Side-chain swaps in a minibinder against TusA

The site on the bacterial sulfurtransferase TusA poses a mixed chemical problem: exposed leucines, a proline and a tryptophan lie among charged side chains, most of them positive. A binder has to cover nonpolar surface while accommodating the charges beside it. All structures and binding outcomes described here are computed predictions, not measurements.

Target sequence: MSEDLKNLQSDLVVDARGTACPGPLLAAKKAIGDIESGEIMEILSADEGTKNDIPRWCEKVGHEYLGFVDEDSFSRLFLRKE

Starting binder, 65 residues: SPPNDPAEALEILDDLFDMLDFILEELEKNPDPAIIDEARRRYPRTAGVVDMVYRDIAADVRARQ

Predicted structure:
């Protein structure tokens, strides 16, 4: 059923570490056109607000939010493009 | 004043999404600082971050040239 997100292979990695809200969301929106329907985007963010922004954005647009994995100093957030 | 209502907080986040779409679309066409004033008029509840968003997108456009 659910997969371990730590082992998930992403099709595009968007590194938004070093940006504050709404920087990580903006980076994801700029990059979503670079992948195809059904492909997975991974967003790297050290901003805690990203954990609220990305799921809400996915809900509004129709992308599938898959969840996040916390690393020591940042999080890896995963979505599948509609 | 800051939003105390969880429903209002979600509405403000939705306004942010719309404001980002507006600025991205307009700056891809023509990098014009007049877009800042228009974005503030359209999305007053997110006006506080419009300058930051504009500068981020404008810097990306300049880096392509």
């Amino acid at each position: 059923m659910s997969e371990d997100l730590k082992n998930l292979q992403s099709d595009l990695v968007v590194d938004a570490r070093g940006t504050a809200c709404p920087g990580p969301l903006l980076a994801a929106k700029k990059a979503i056109g670079d992948i195809e329907s059904g492909e997975i985007m991974e967003i790297l963010s050290a901003d805690e607000g990203t954990k609220n922004d990305i799921p809400r954005w996915c809900e509004k647009v129709g992308h599938e939010y898959l969840g996040f994995v916390d690393e020591d100093s940042f999080s890896r957030l995963f979505l599948r493009k509609e | 004043s800051p939003p105390n209502d969880p429903a209002e907080a979600l509405e403000i986040l939705d306004d942010l999404f719309d404001m980002l779409d507006f600025i991205l679309e307009e700056l891809e066409k023509n990098p014009d600082p007049a877009i800042i004033d228009e974005a503030r008029r359209r999305y007053p509840r997110t006006a506080g971050v419009v300058d930051m968003v504009y500068r981020d997108i404008a810097a990306d456009v300049r880096a392509r040239q």

The binder meets this largely helical site with its first and third helices. Each mutant is made from the running best, initially the starting design, and compared with it.

With F17Y, the predicted affinity of the binder for the target falls sharply. F17, on the binder's first helix, lies against target L25, R56, W57 and K60, whereas the mutant has no reliably modelled position. Tyrosine adds only a hydroxyl, which suggests that this spot has little room for extra length or a buried polar group.

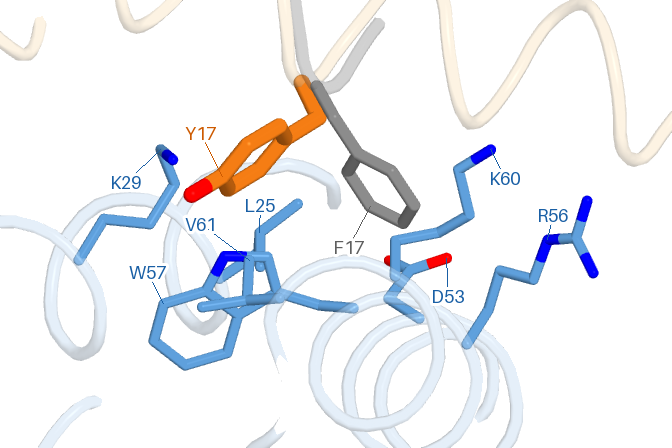
F17Y overlaid on the earlier pose near target L25, R56, W57 and K60, with the old side chain gray, the new one orange and target residues blue. Here and below, any dashes link polar atoms that lie close in one sampled model; the discussion ignores those that don't recur across predictions.

In the D21K, V53L and I57M mutant, the binder's modelled hold on the target is much weaker. Originally, binder D21 forms a salt bridge with target K29, while on the third helix V53 grazes target P22 and L26 and I57 rests on L26. No dependable complex emerges after the swaps. Repulsion between lysines is a plausible cause, but the three effects cannot be separated.

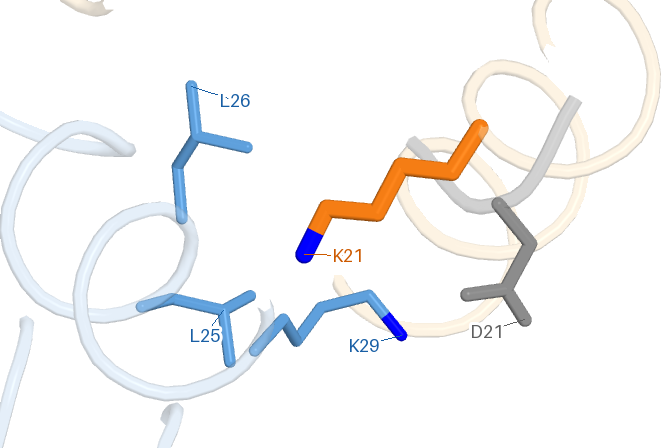
D21K overlaid on the earlier pose beside target L25, L26 and K29.

Next comes L20Q, whose computed binding is weaker than that of the running best. Leucine at this first-helix position touches target L25 and K29; glutamine touches L26 instead. Binder F17 also loses target R56, and binder L24 loses K29. An amide is probably a poor cover for this nonpolar patch.

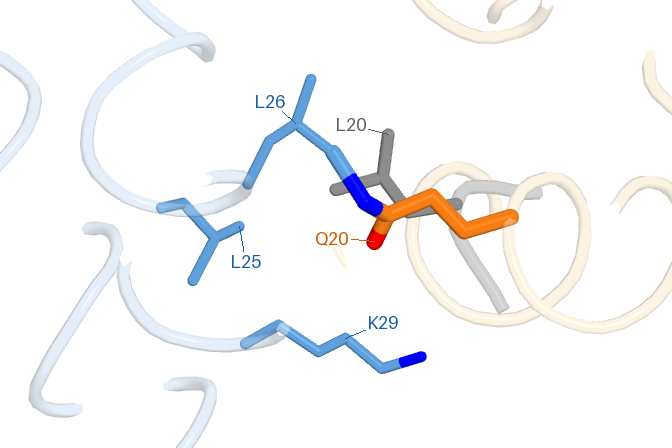
L20Q with target L25, L26 and K29.

Should the binder carry D56L, its affinity is expected to fall steeply. D56, on the third helix, leans on target L26 and pairs with target K30, and the mutant cannot be placed with confidence. Leucine could supply nonpolar contact but no salt bridge, so the charge seems to matter.

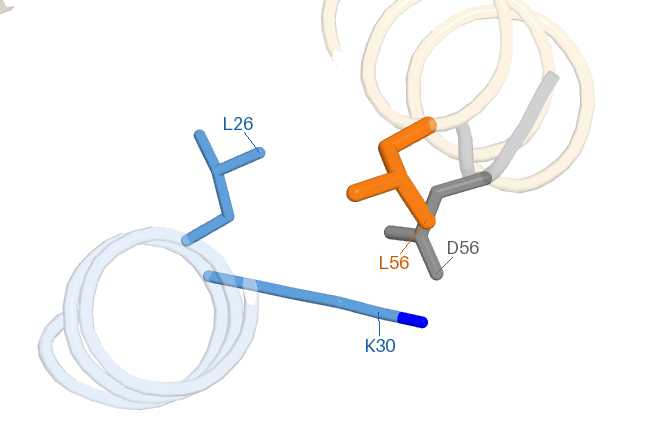
D56L with target L26 and K30.

With D14Q, predicted affinity drops a long way. Binder D14 reaches from the first helix to form salt bridges with target R56 and K60, and without it the binding arrangement is uncertain. Glutamine can make hydrogen bonds, but a neutral amide apparently cannot replace a carboxylate between positive groups.

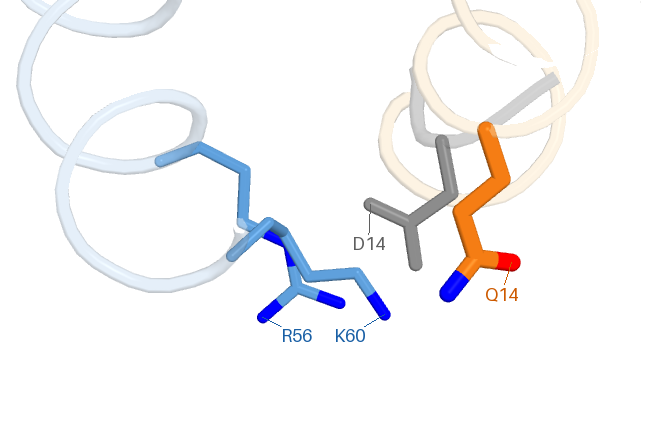
D14Q superimposed on the earlier pose beside target R56 and K60.

In the D14G, D56F and D60S mutant, the computed hold is far weaker. The swaps remove the acids that pair with target R56, K60 and K30, along with binder D60, which only brushes K30. No convincing complex results. Lost charge pairing would fit the single swaps at 14 and 56, though glycine may also loosen the first helix.

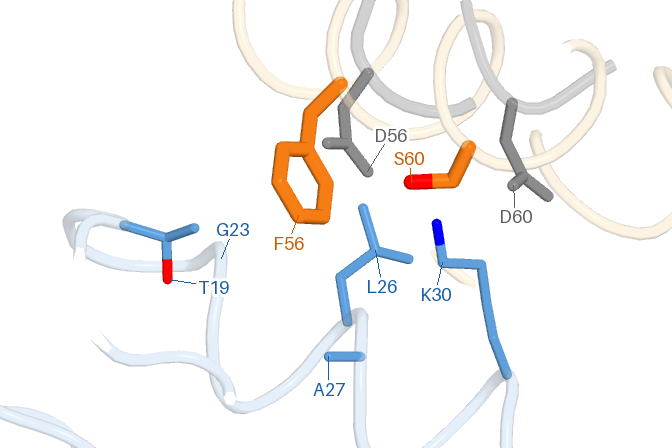
D56F and D60S on the earlier pose, near target G23, L26, A27 and K30.

For P31I, predicted binding is far stronger than that of the running best. Position 31 sits in a binder loop, where neither proline nor isoleucine keeps any lasting contact with the target. The contacts do not explain the gain, although removing proline's backbone restriction might help the helices settle. P31I is carried forward.

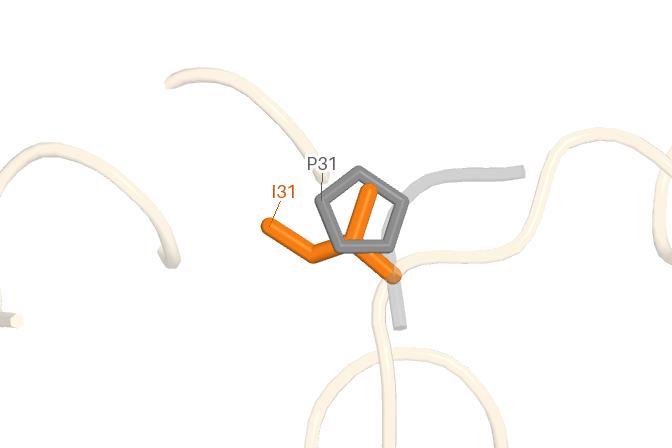
P31I, with no target residue close enough to draw.

Should the binder also carry D60W, its predicted affinity will fall greatly. In the running best, D60 on the third helix rests against target K30; with tryptophan, the binder's placement becomes unreliable. The large ring may crowd that edge of the site, and it removes a negative charge near the lysine.

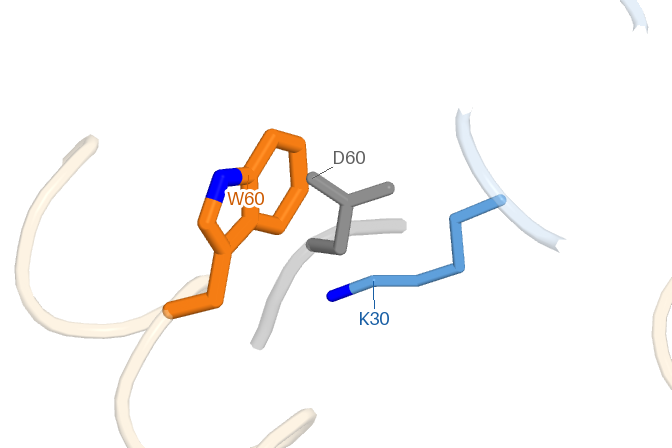
D60W overlaid on the earlier pose beside target K30.

With L13K, L16W and D60T, modelled affinity falls heavily. Binder position 13 trades packing on target D53 and R56 for a salt bridge to D53. Tryptophan at 16 keeps leucine's partners, target P22 and L25, and position 60 moves from target K30 to L26. Meanwhile, binder V49 and M52 lose target P22, perhaps displaced by the larger ring. No single swap can be blamed, but a new salt bridge evidently does not guarantee a better design.

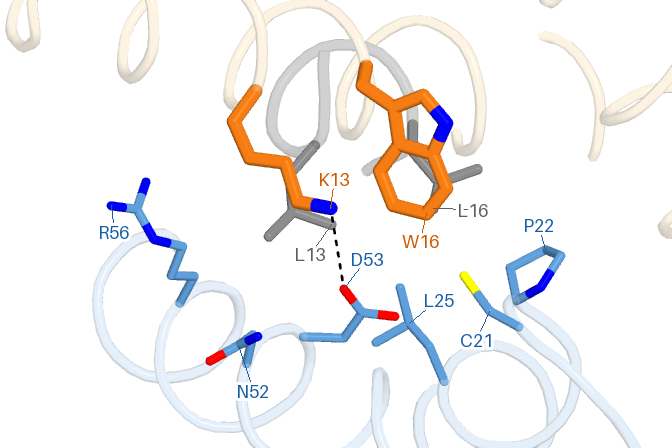
L16W and L13K with target P22, L25, D53 and R56.

In the I57V mutant, the binder's predicted hold is stronger. Valine keeps the third helix's contact with target L26, and binder L24 now reaches that leucine too. Trimming a carbon may let both helices fit more closely around it. I57V joins P31I in the running best.

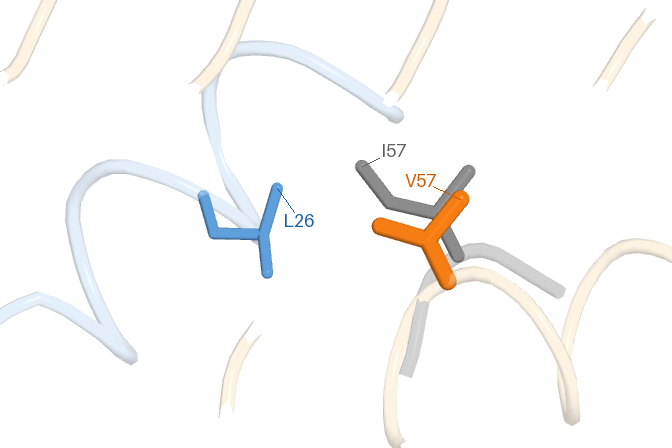
I57V with target L26.

The D5S mutant is computed to bind about on par with the running best. Neither aspartate nor serine at this binder loop position engages the target consistently, which fits the lack of effect. The running best stays as it is.

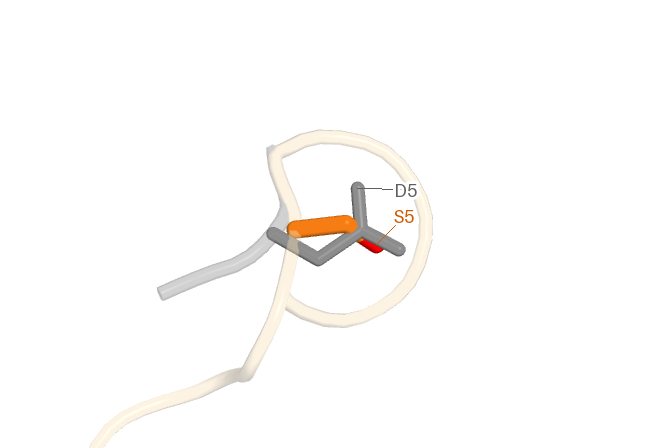
D5S, with no target residue within drawing distance.

Should the binder carry L13S, its affinity is expected to fall. Leucine on the first helix lies across target D53 and R56, while serine makes a hydrogen bond to R56. Binder D14 loses its salt bridge to that arginine, and binder L16 loses target L25. The leucine may therefore support neighbouring contacts in a way that a small polar side chain cannot.

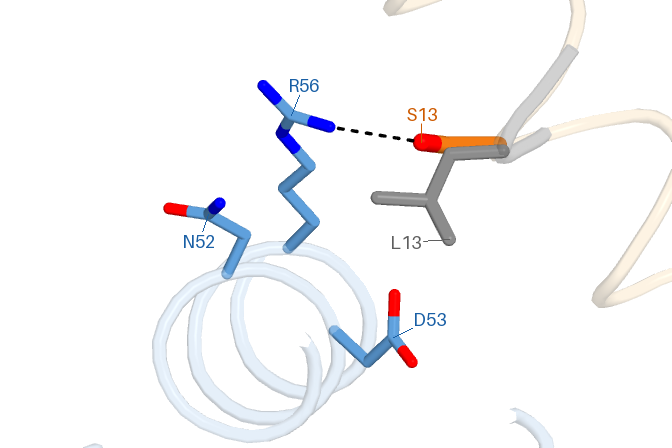
L13S with target N52, D53 and R56.

With L20F, computed affinity falls sharply. Binder L20 spans target L25, L26 and K29 in the running best, but phenylalanine lies against K29 and K30, and the binder shifts. Some new contacts form, yet binder D14 loses its salt bridge to target R56 and binder F17 no longer packs there. Together with L20Q, this suggests that the position needs both nonpolar character and moderate size.

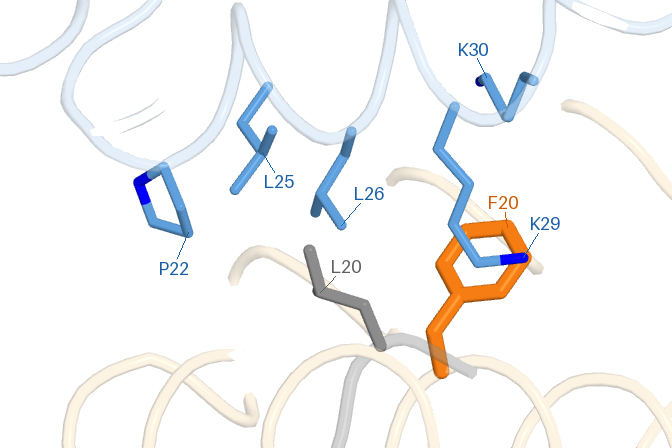
L20F with target P22, L25, L26, K29 and K30.

In the D21Y mutant, the modelled hold is much weaker. The swap removes the first helix's salt bridge to target K29, and no trustworthy arrangement is found. Tyrosine is neutral and bulky, so lost attraction, crowding or both could be responsible. A need for the acid would also fit the earlier mutant containing D21K.

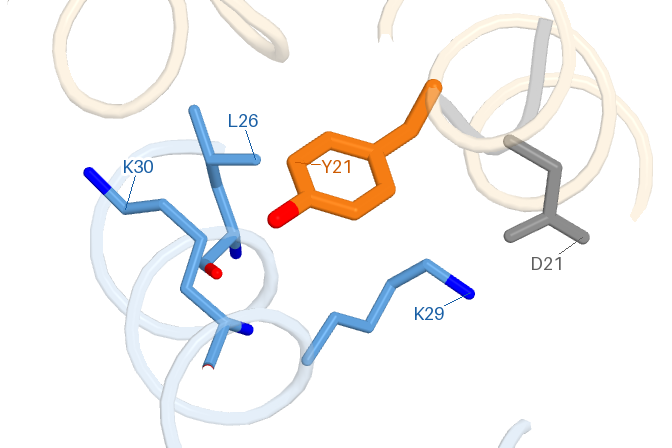
D21Y superimposed on the earlier pose near target L26, K29 and K30.

For D5S, F17I and R40K together, predicted binding is stronger than that of the running best. Isoleucine at 17 keeps target R56, W57 and K60 but gives up L25, and binder L20 gains target P22. Binder positions 5 and 40, the latter on the second helix, make no persistent target contact before or after. A more compact fit at 17 is plausible, particularly as D5S alone changes little, but neither F17I nor R40K is tested alone. All three swaps are carried forward.

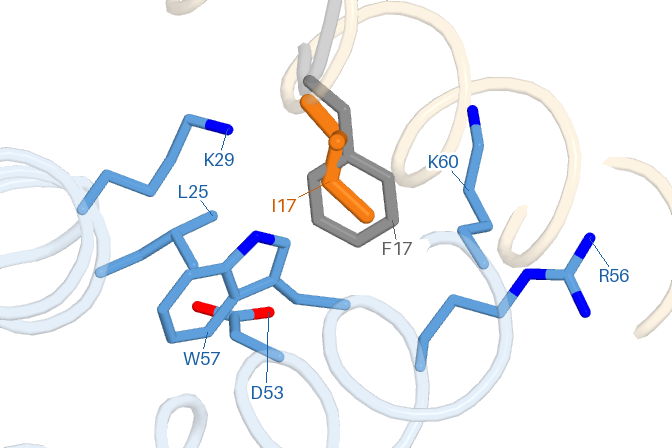
F17I with target L25, R56, W57 and K60.

Should this updated binder carry D14Q, its predicted affinity will again fall steeply. Here binder D14 pairs with target R56 and K60, and also packs against K60 and shares a backbone hydrogen bond with it. The glutamine mutant once more lacks a reliable placement. The same outcome in two backgrounds strengthens the inference that this position needs its charge.

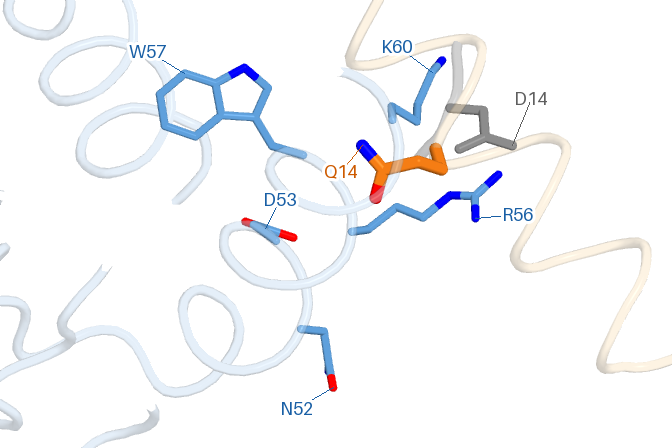
D14Q on the earlier pose, with target D53, R56, W57 and K60.

The best design overall carries D5S, F17I, P31I, R40K and I57V. It has a confidently modelled interface and is predicted to bind far better than the start.

Final sequence: SPPNSPAEALEILDDLIDMLDFILEELEKNIDPAIIDEAKRRYPRTAGVVDMVYRDVAADVRARQ

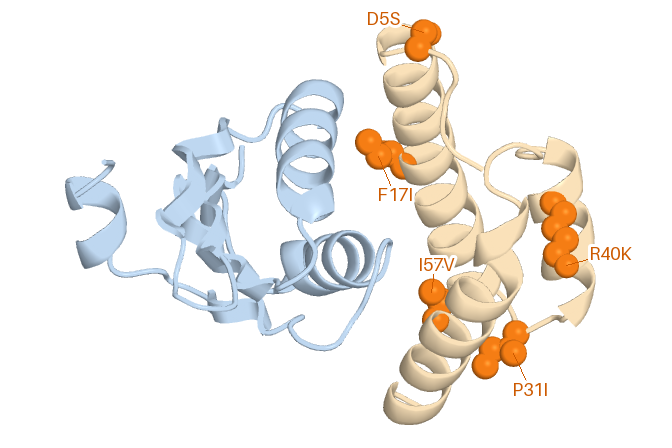
The final complex, with the target pale blue, the binder pale orange and side chains that differ from the start as orange spheres.

The predictions favor a binder with medium-sized nonpolar side chains at the centre of the interface. On the first helix, L16, L20 and L24 together cover target P22, L25 and L26, while L13 and I17 lie along target D53, R56, W57 and K60. From the third helix, V49 and M52 meet target P22, and V57, favored over isoleucine, meets L26. Away from the interface, isoleucine is much preferred to proline at binder position 31.

Around that centre, the predictions favor acids facing the target's positive groups: binder D14 for R56 and K60, D21 for K29, and D56 and D60 for K30. Binder D18 also pairs with K60, though no swap tests it. The changes to avoid are neutralizing or reversing these charges, putting polar side chains at binder positions 13 or 20, and introducing tyrosine at 17, phenylalanine at 20 or tryptophan at 60.